Side-chain swaps in an antibody against IF-1

The target is bacterial translation initiation factor IF-1, a small protein that helps the ribosome begin protein synthesis. The site spans strands and loops, mixing hydrophobic and charged side chains. Every structure and outcome here is computed, with no measured affinity behind it.

Target sequence: MSKEDVIEVQGKVIEVLPYQSYRVELEKSGAQIIAYPSGKMRIKSIKIIEGDSVKVEISPYDLTKGRIVWRDKN

Starting antibody Fv: VH: EVQLVESGPALVKPTQTLTLTCSFSGFSLNDGMVVVSWIRQPPGKALEWLALILIVDDETYITYSSSLKTRLTISKDTSKSQVVLTMTNMDPVDTATYYCARVFPDLETKTDYFDLWGRGTLVTVSS VL: QPVLTQPPSASGTPGQRVTISCSGSSSNIGSEDVSWYQQVPGTAPKLLIYGDSNRRSGVPDRFSGSKSATSASLAISGLQSEDEADYYCAAMDRGRGEFGVFGGGTKLTVL

The two are predicted to dock like this:
């Protein structure tokens, strides 16, 4: 997405939820959101587990969910 | 308890710049996701959305009403727990009560809404 | 001109049911959730209904909201004198890039 208004934040997966969703705790604030993997991550079959560090995009038009666009390698 | 309070001049002359402050108590601009809008209401007329500032972690997102964006500036002052709106070139048609309001992103219902409003401050633009 | 259309006034007698309509478009009510606000004269608006039909905590269950296509409705059953106020609907409008488009407001009179 080359021109979308999004906010990128870093967080840690603290819970794996049903239907390919994840509870993520934001790095600076400790706030929690529910996040979903991007289509590219799903196509690449990237597995996300509890404890993973992830980058999450938040749309200002839908503040209730985030999109996981990156998983940091350990 | 969480509260928002608007402050600013009650009277402004045409062409002057209006500066309004929204002060927060009961929470910090650094607590989770903070979303604040400015909304105005001319006497006897409808509510009009003006601007939004979204603060999450170290990120800030700002947007304005398309019809007024050349006249509006919104900013934050984290140390004072304040959001500031500046509106240039005031005109008598800008006479209104100005509100700041918090947007709450409800994760359970997956909806956003204005859950908390300040009391409002009347700004009169007189000749 | 407000983006969302509401009747400018409504009235009823105590105990009756009153409905207030809110008409929009596919770029707002048709794709975004509706919220409703009550404004007693001289005070700030207060949230009544969010997410089309959810009551805010503390709002009596005689207030209800609904949505169909690009229109929304607020219903007040068992009308009481303290329900006399102005009522506003609101939604986002992605087509306009607006984070709050409001109806013109409906003044409800309890006779």

Numbering runs sequentially along each chain. Antibody residues are marked VH or VL, and all others belong to the target. Initially, CDR-H2 lies against target I7, V9, K28 and S29, CDR-H1 and CDR-H3 meet L63, and CDR-L3 covers Y61. The starting design is the first running best.

The first swap is VH P105R, in CDR-H3, and the predicted hold on the target is looser. Proline rests against target L63. Arginine keeps that contact, reaches T64 and hydrogen-bonds to the Q32 and L63 backbones, while VH Y61 loses its packing on D5. The new bonds may not repay the loss of proline's rigidity.

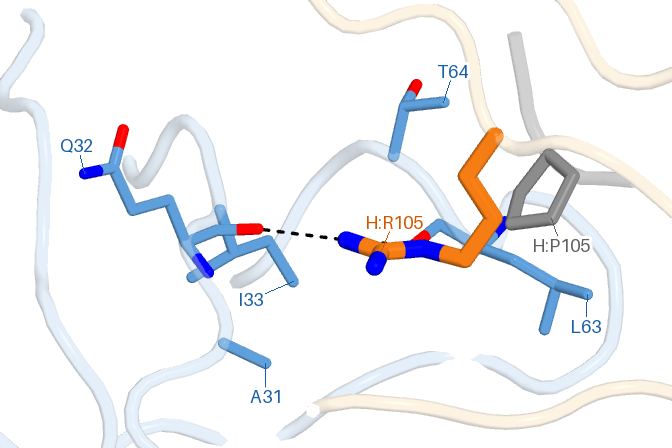
VH P105R near target Q32, L63 and T64, with the old side chain gray, the new one orange and target residues blue. In every panel, a dashed line is a polar contact in that particular model; the text counts only contacts that most of the models share.

With VH P105I + L107V in place, the binder is predicted to underperform the running best. VH I105 adds target T64 to its L63 contact, and VH V107 still touches T64. Elsewhere, VH E108 gains a salt bridge to R23, but VL F99 shifts from P60 and Y61 to L63. Losing proline again is a plausible cost, though the swaps are not separated.

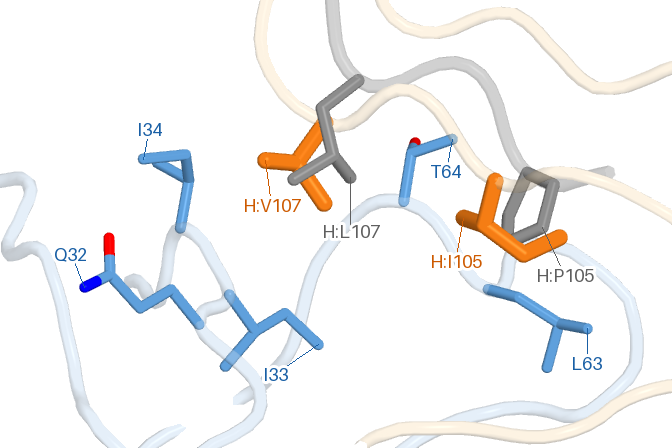
VH P105I + L107V near target I34, L63 and T64.

The verdict on VH E59K + L107I is improved predicted binding, making this the running best. In CDR-H2, lysine keeps glutamate's packing on target I7 and adds a hydrogen bond to the E8 backbone. Its positive charge may also suit this acidic stretch. In CDR-H3, isoleucine extends leucine's T64 contact to I34. Either swap could contribute.

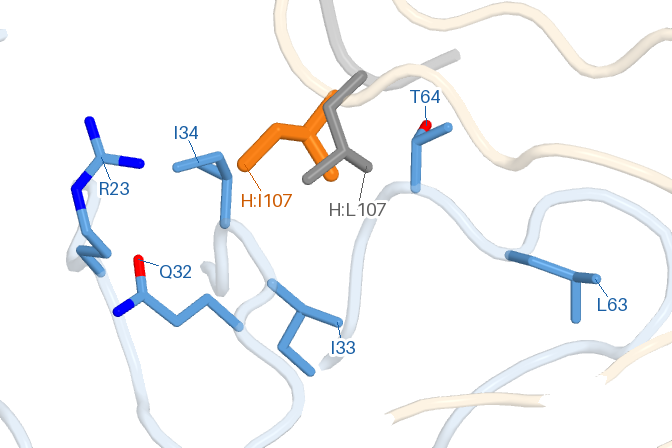
VH L107I near target I34 and T64.

Under VH V56I + D57I, the modelled interface becomes weaker. VH I56 adds target I7 to its V9 contact. VH I57 touches E27 and S29, but cannot reproduce aspartate's hydrogen bonds to S29, and the salt bridge from VH D58 to K28 disappears. This polar loop probably needs a hydrogen-bonding partner.

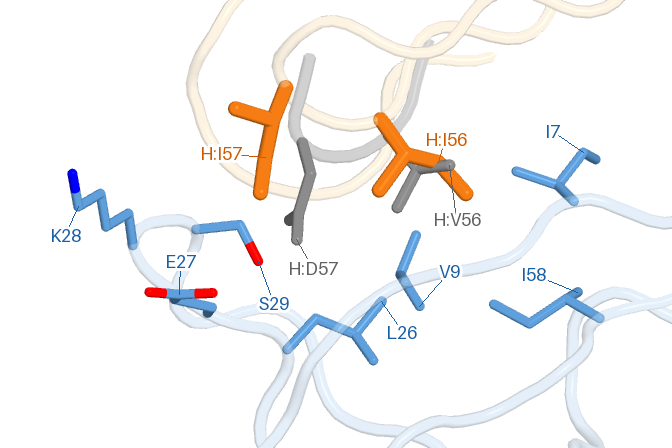
VH V56I + D57I near target I7, V9, E27, K28 and S29.

The next swap is VL E32Y, in CDR-L1, and the predicted hold is about the same. Glutamate has no steady contact, whereas tyrosine lies against target Y61. However, VL R94 loses its hydrogen bond to the Y61 backbone, so gain and loss may cancel. The swap is set aside.

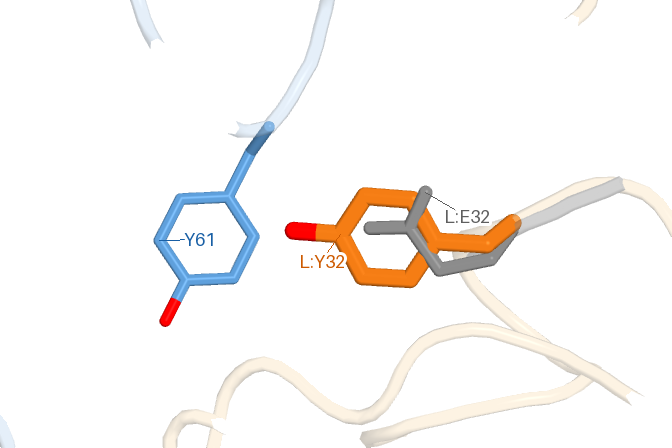
VL E32Y beside target Y61.

With VH I107M + D112G + VL R94V, the binder is predicted to fall far below the running best. Methionine keeps target I34 but loses T64. Glycine removes a negative charge near D62 and makes no steady contact. Valine gives up arginine's packing and backbone hydrogen bond at Y61. Together, these losses probably outweigh any relief from repulsion.

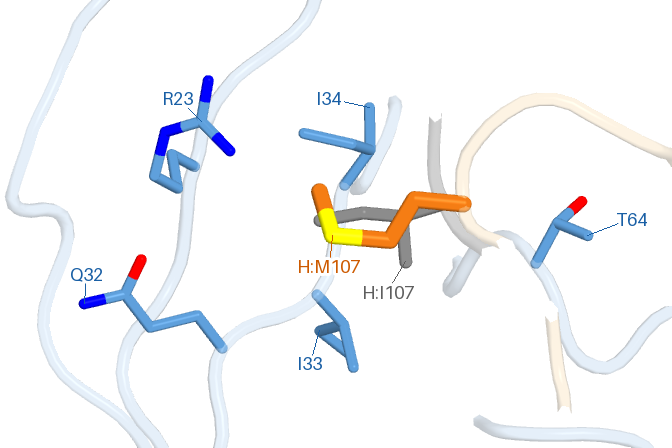
VH I107M near target I34 and T64.

The bottom line on VH L54T is poorer predicted binding. This CDR-H2 leucine spans target I7 and L63, while threonine reaches only L63. VH V56 picks up I7, but VH G32 loses a backbone hydrogen bond to S29. A small polar residue seems to cover this hydrophobic patch less well.

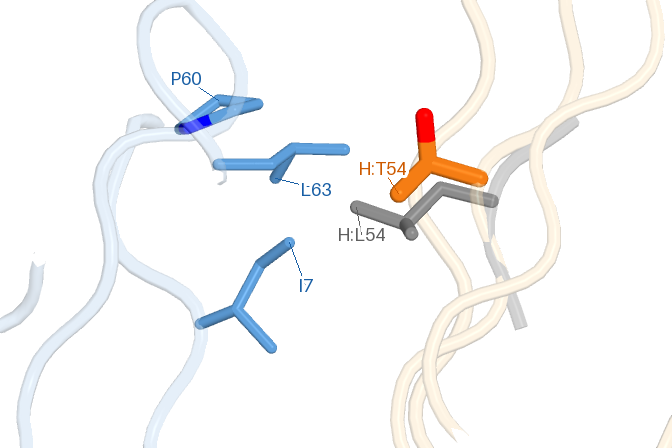
VH L54T near target I7 and L63.

Under VH D57Y + D106N, the predicted interface becomes far weaker. VH D57 had hydrogen-bonded to target S29 and packed on V9 and K28, while VH D106, in CDR-H3, only grazed T64. The variant cannot be placed reliably, so its contacts are unknown. A bulky ring disrupting aspartate's bonds is the likelier cause, though unproven.

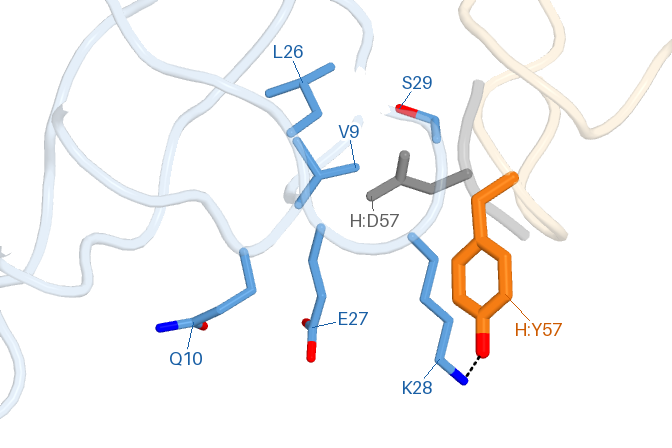
VH D57Y near target V9, K28 and S29.

For VH I107V, the computed hold is neither clearly tighter nor looser, and isoleucine stays. The shorter valine keeps target T64 but loses I34. Reaching I34 therefore seems dispensable, which suggests that VH E59K supplied much of the earlier gain.

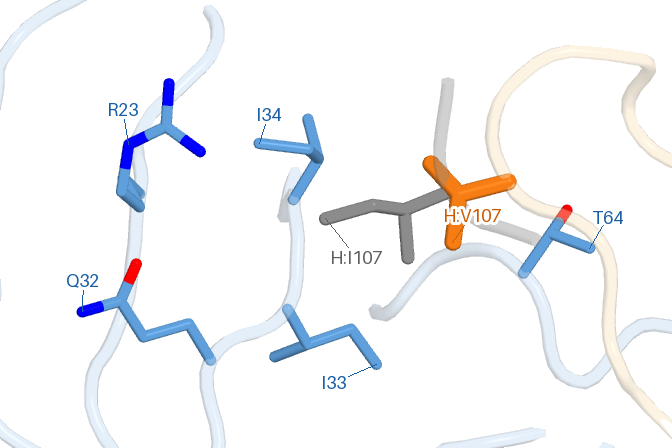
VH I107V near target I34 and T64.

With VH Y61L + VL E32Y, the binder is predicted to outperform the running best and replaces it. In CDR-H2, leucine keeps tyrosine's contacts with target D5, I7 and P60 and adds V6 and S59, perhaps fitting more snugly than the flat ring. VL Y32 only brushes target Y61. Since VL E32Y alone made little difference, leucine is the likelier contributor.

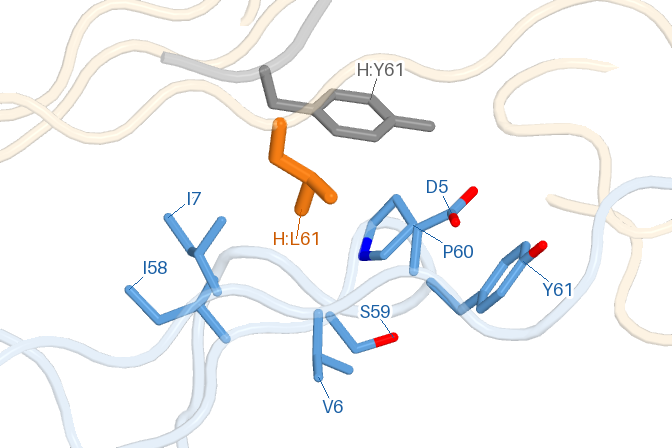
VH Y61L near target D5, V6, I7, S59 and P60.

The result for VH D57R + D58N + VL G97F is poorer predicted binding. Arginine keeps hydrogen bonds to the target E27 and K28 backbones but loses those to S29. Asparagine gives up the K28 salt bridge. In CDR-L3, phenylalanine turns glycine's glancing contact with Y61 into packing and a backbone hydrogen bond. That apparently cannot offset removing negative charge beside K28.

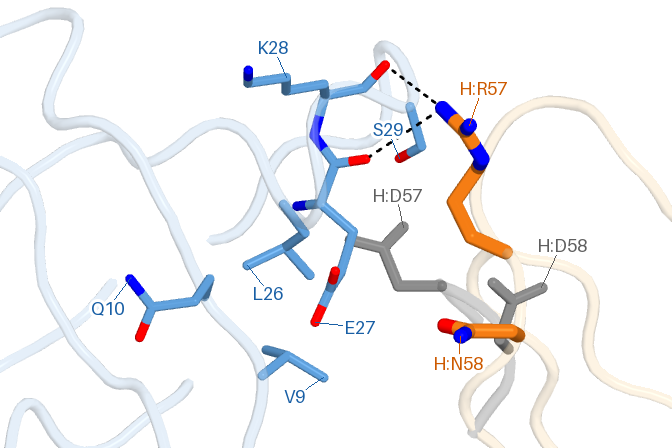
VH D57R + D58N near target E27, K28 and S29.

Under VH T60D + K110G + D112N, the modelled interface becomes stronger, and all are carried forward. VH D112 sat close to the like-charged target D62, whereas asparagine hydrogen-bonds to it. VH position 60 only grazes I7 before and after, and VH position 110 remains marginal near T64. Turning repulsion into a bond is an attractive explanation, although that swap is not tested alone.

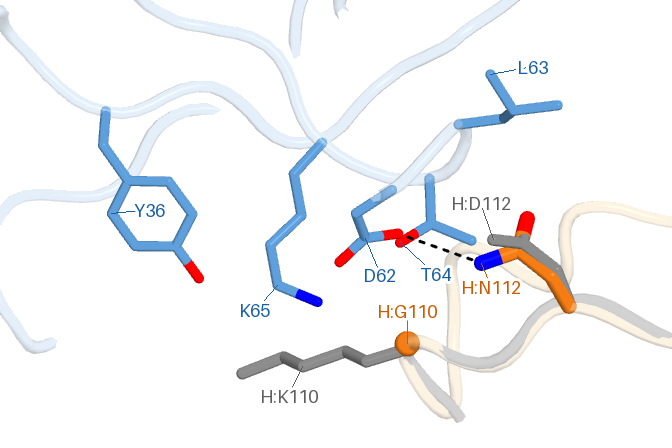
VH K110G + D112N near target D62, L63, T64 and K65.

The next swap is VL M92P, in CDR-L3, and the predicted hold is tighter, giving a new running best. Both residues lie against target Y61. Elsewhere, VH L54 gains I58, VH I107 gains I34 and VH N112 packs on D62, while VH L61 loses D5, V6 and S59. The local contact does not explain the gain, though proline may steady the loop.

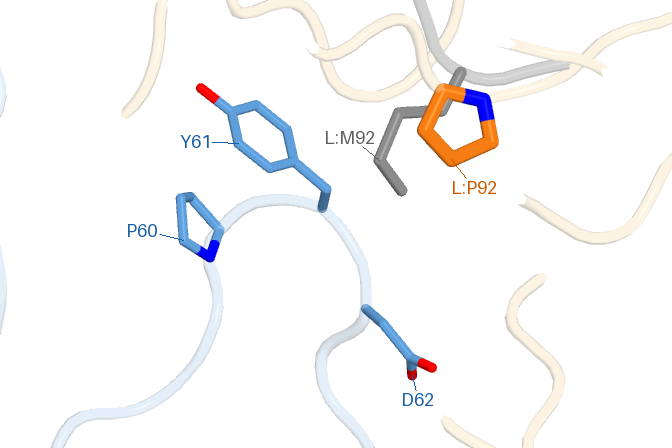
VL M92P near target P60, Y61 and D62.

With VH G32N + D106Q, the binder is predicted to trail the running best. In CDR-H1, glycine skims target S29 and A31, and asparagine skims only S29. VH position 106 grazes T64 either way. These faint contacts explain little, but the loop may need glycine's backbone freedom.

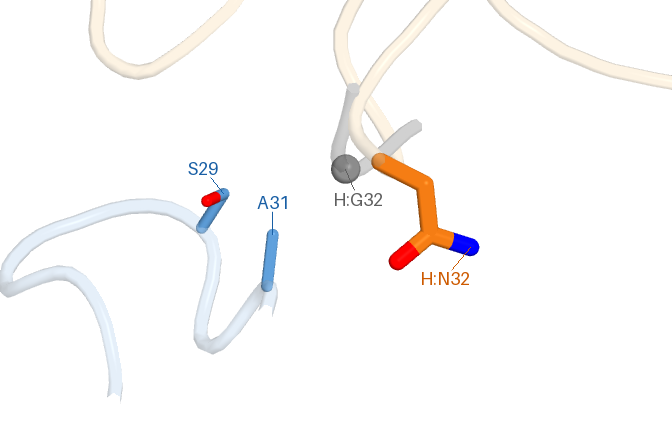
VH G32N near target S29 and A31.

The bottom line on VL F99V is poorer predicted binding. This CDR-L3 phenylalanine spans target Y61 and L63, while valine touches P60 and Y61. VH L54 also loses I58, and VH I107 loses I33 and I34. The larger ring may help seat the whole interface.

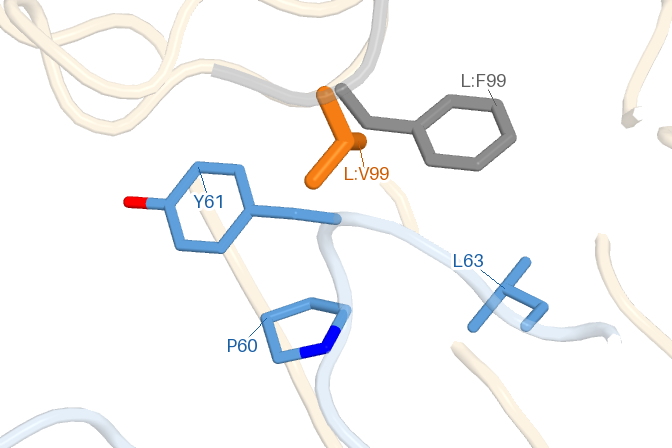
VL F99V near target P60, Y61 and L63.

The overall best is the variant that introduced VL M92P. It carries VH E59K + T60D + Y61L + L107I + K110G + D112N and VL E32Y + M92P. Its interface is modelled with confidence, and its predicted binding is far better than the start's.

Final sequences: VH: EVQLVESGPALVKPTQTLTLTCSFSGFSLNDGMVVVSWIRQPPGKALEWLALILIVDDKDLITYSSSLKTRLTISKDTSKSQVVLTMTNMDPVDTATYYCARVFPDIETGTNYFDLWGRGTLVTVSS VL: QPVLTQPPSASGTPGQRVTISCSGSSSNIGSYDVSWYQQVPGTAPKLLIYGDSNRRSGVPDRFSGSKSATSASLAISGLQSEDEADYYCAAPDRGRGEFGVFGGGTKLTVL

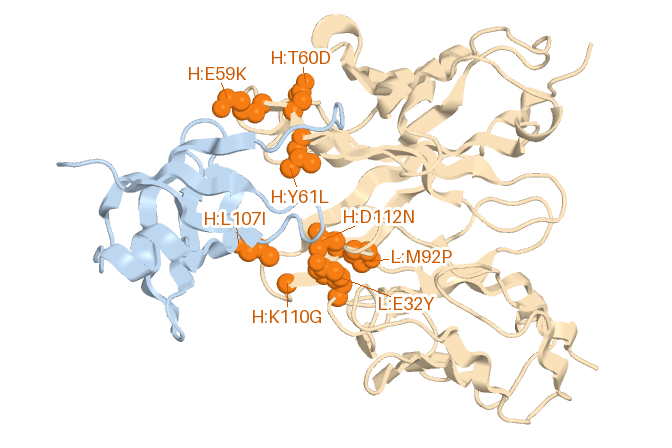
The final complex, with the target pale blue, the binder pale orange and side chains that differ from the start as orange spheres.

The predictions favor hydrophobic cover for target I7, I58, P60, Y61 and L63, supplied by leucines at VH 54 and 61, prolines at VH 105 and VL 92, and phenylalanine at VL 99. VL R94 also rests on Y61, while either isoleucine or valine serves at VH 107.

Around that core, they favor matched polar partners: VH D57 and D58 for the target loop from E27 to S29, VH K59 for the E8 backbone, and neutral VH N112 for D62. Much of this evidence comes from combined swaps. The predictions argue against hydrophobic, bulky or positive replacements at VH 57, shrinking VH L54 or VL F99, and giving up VH P105 for extra contacts.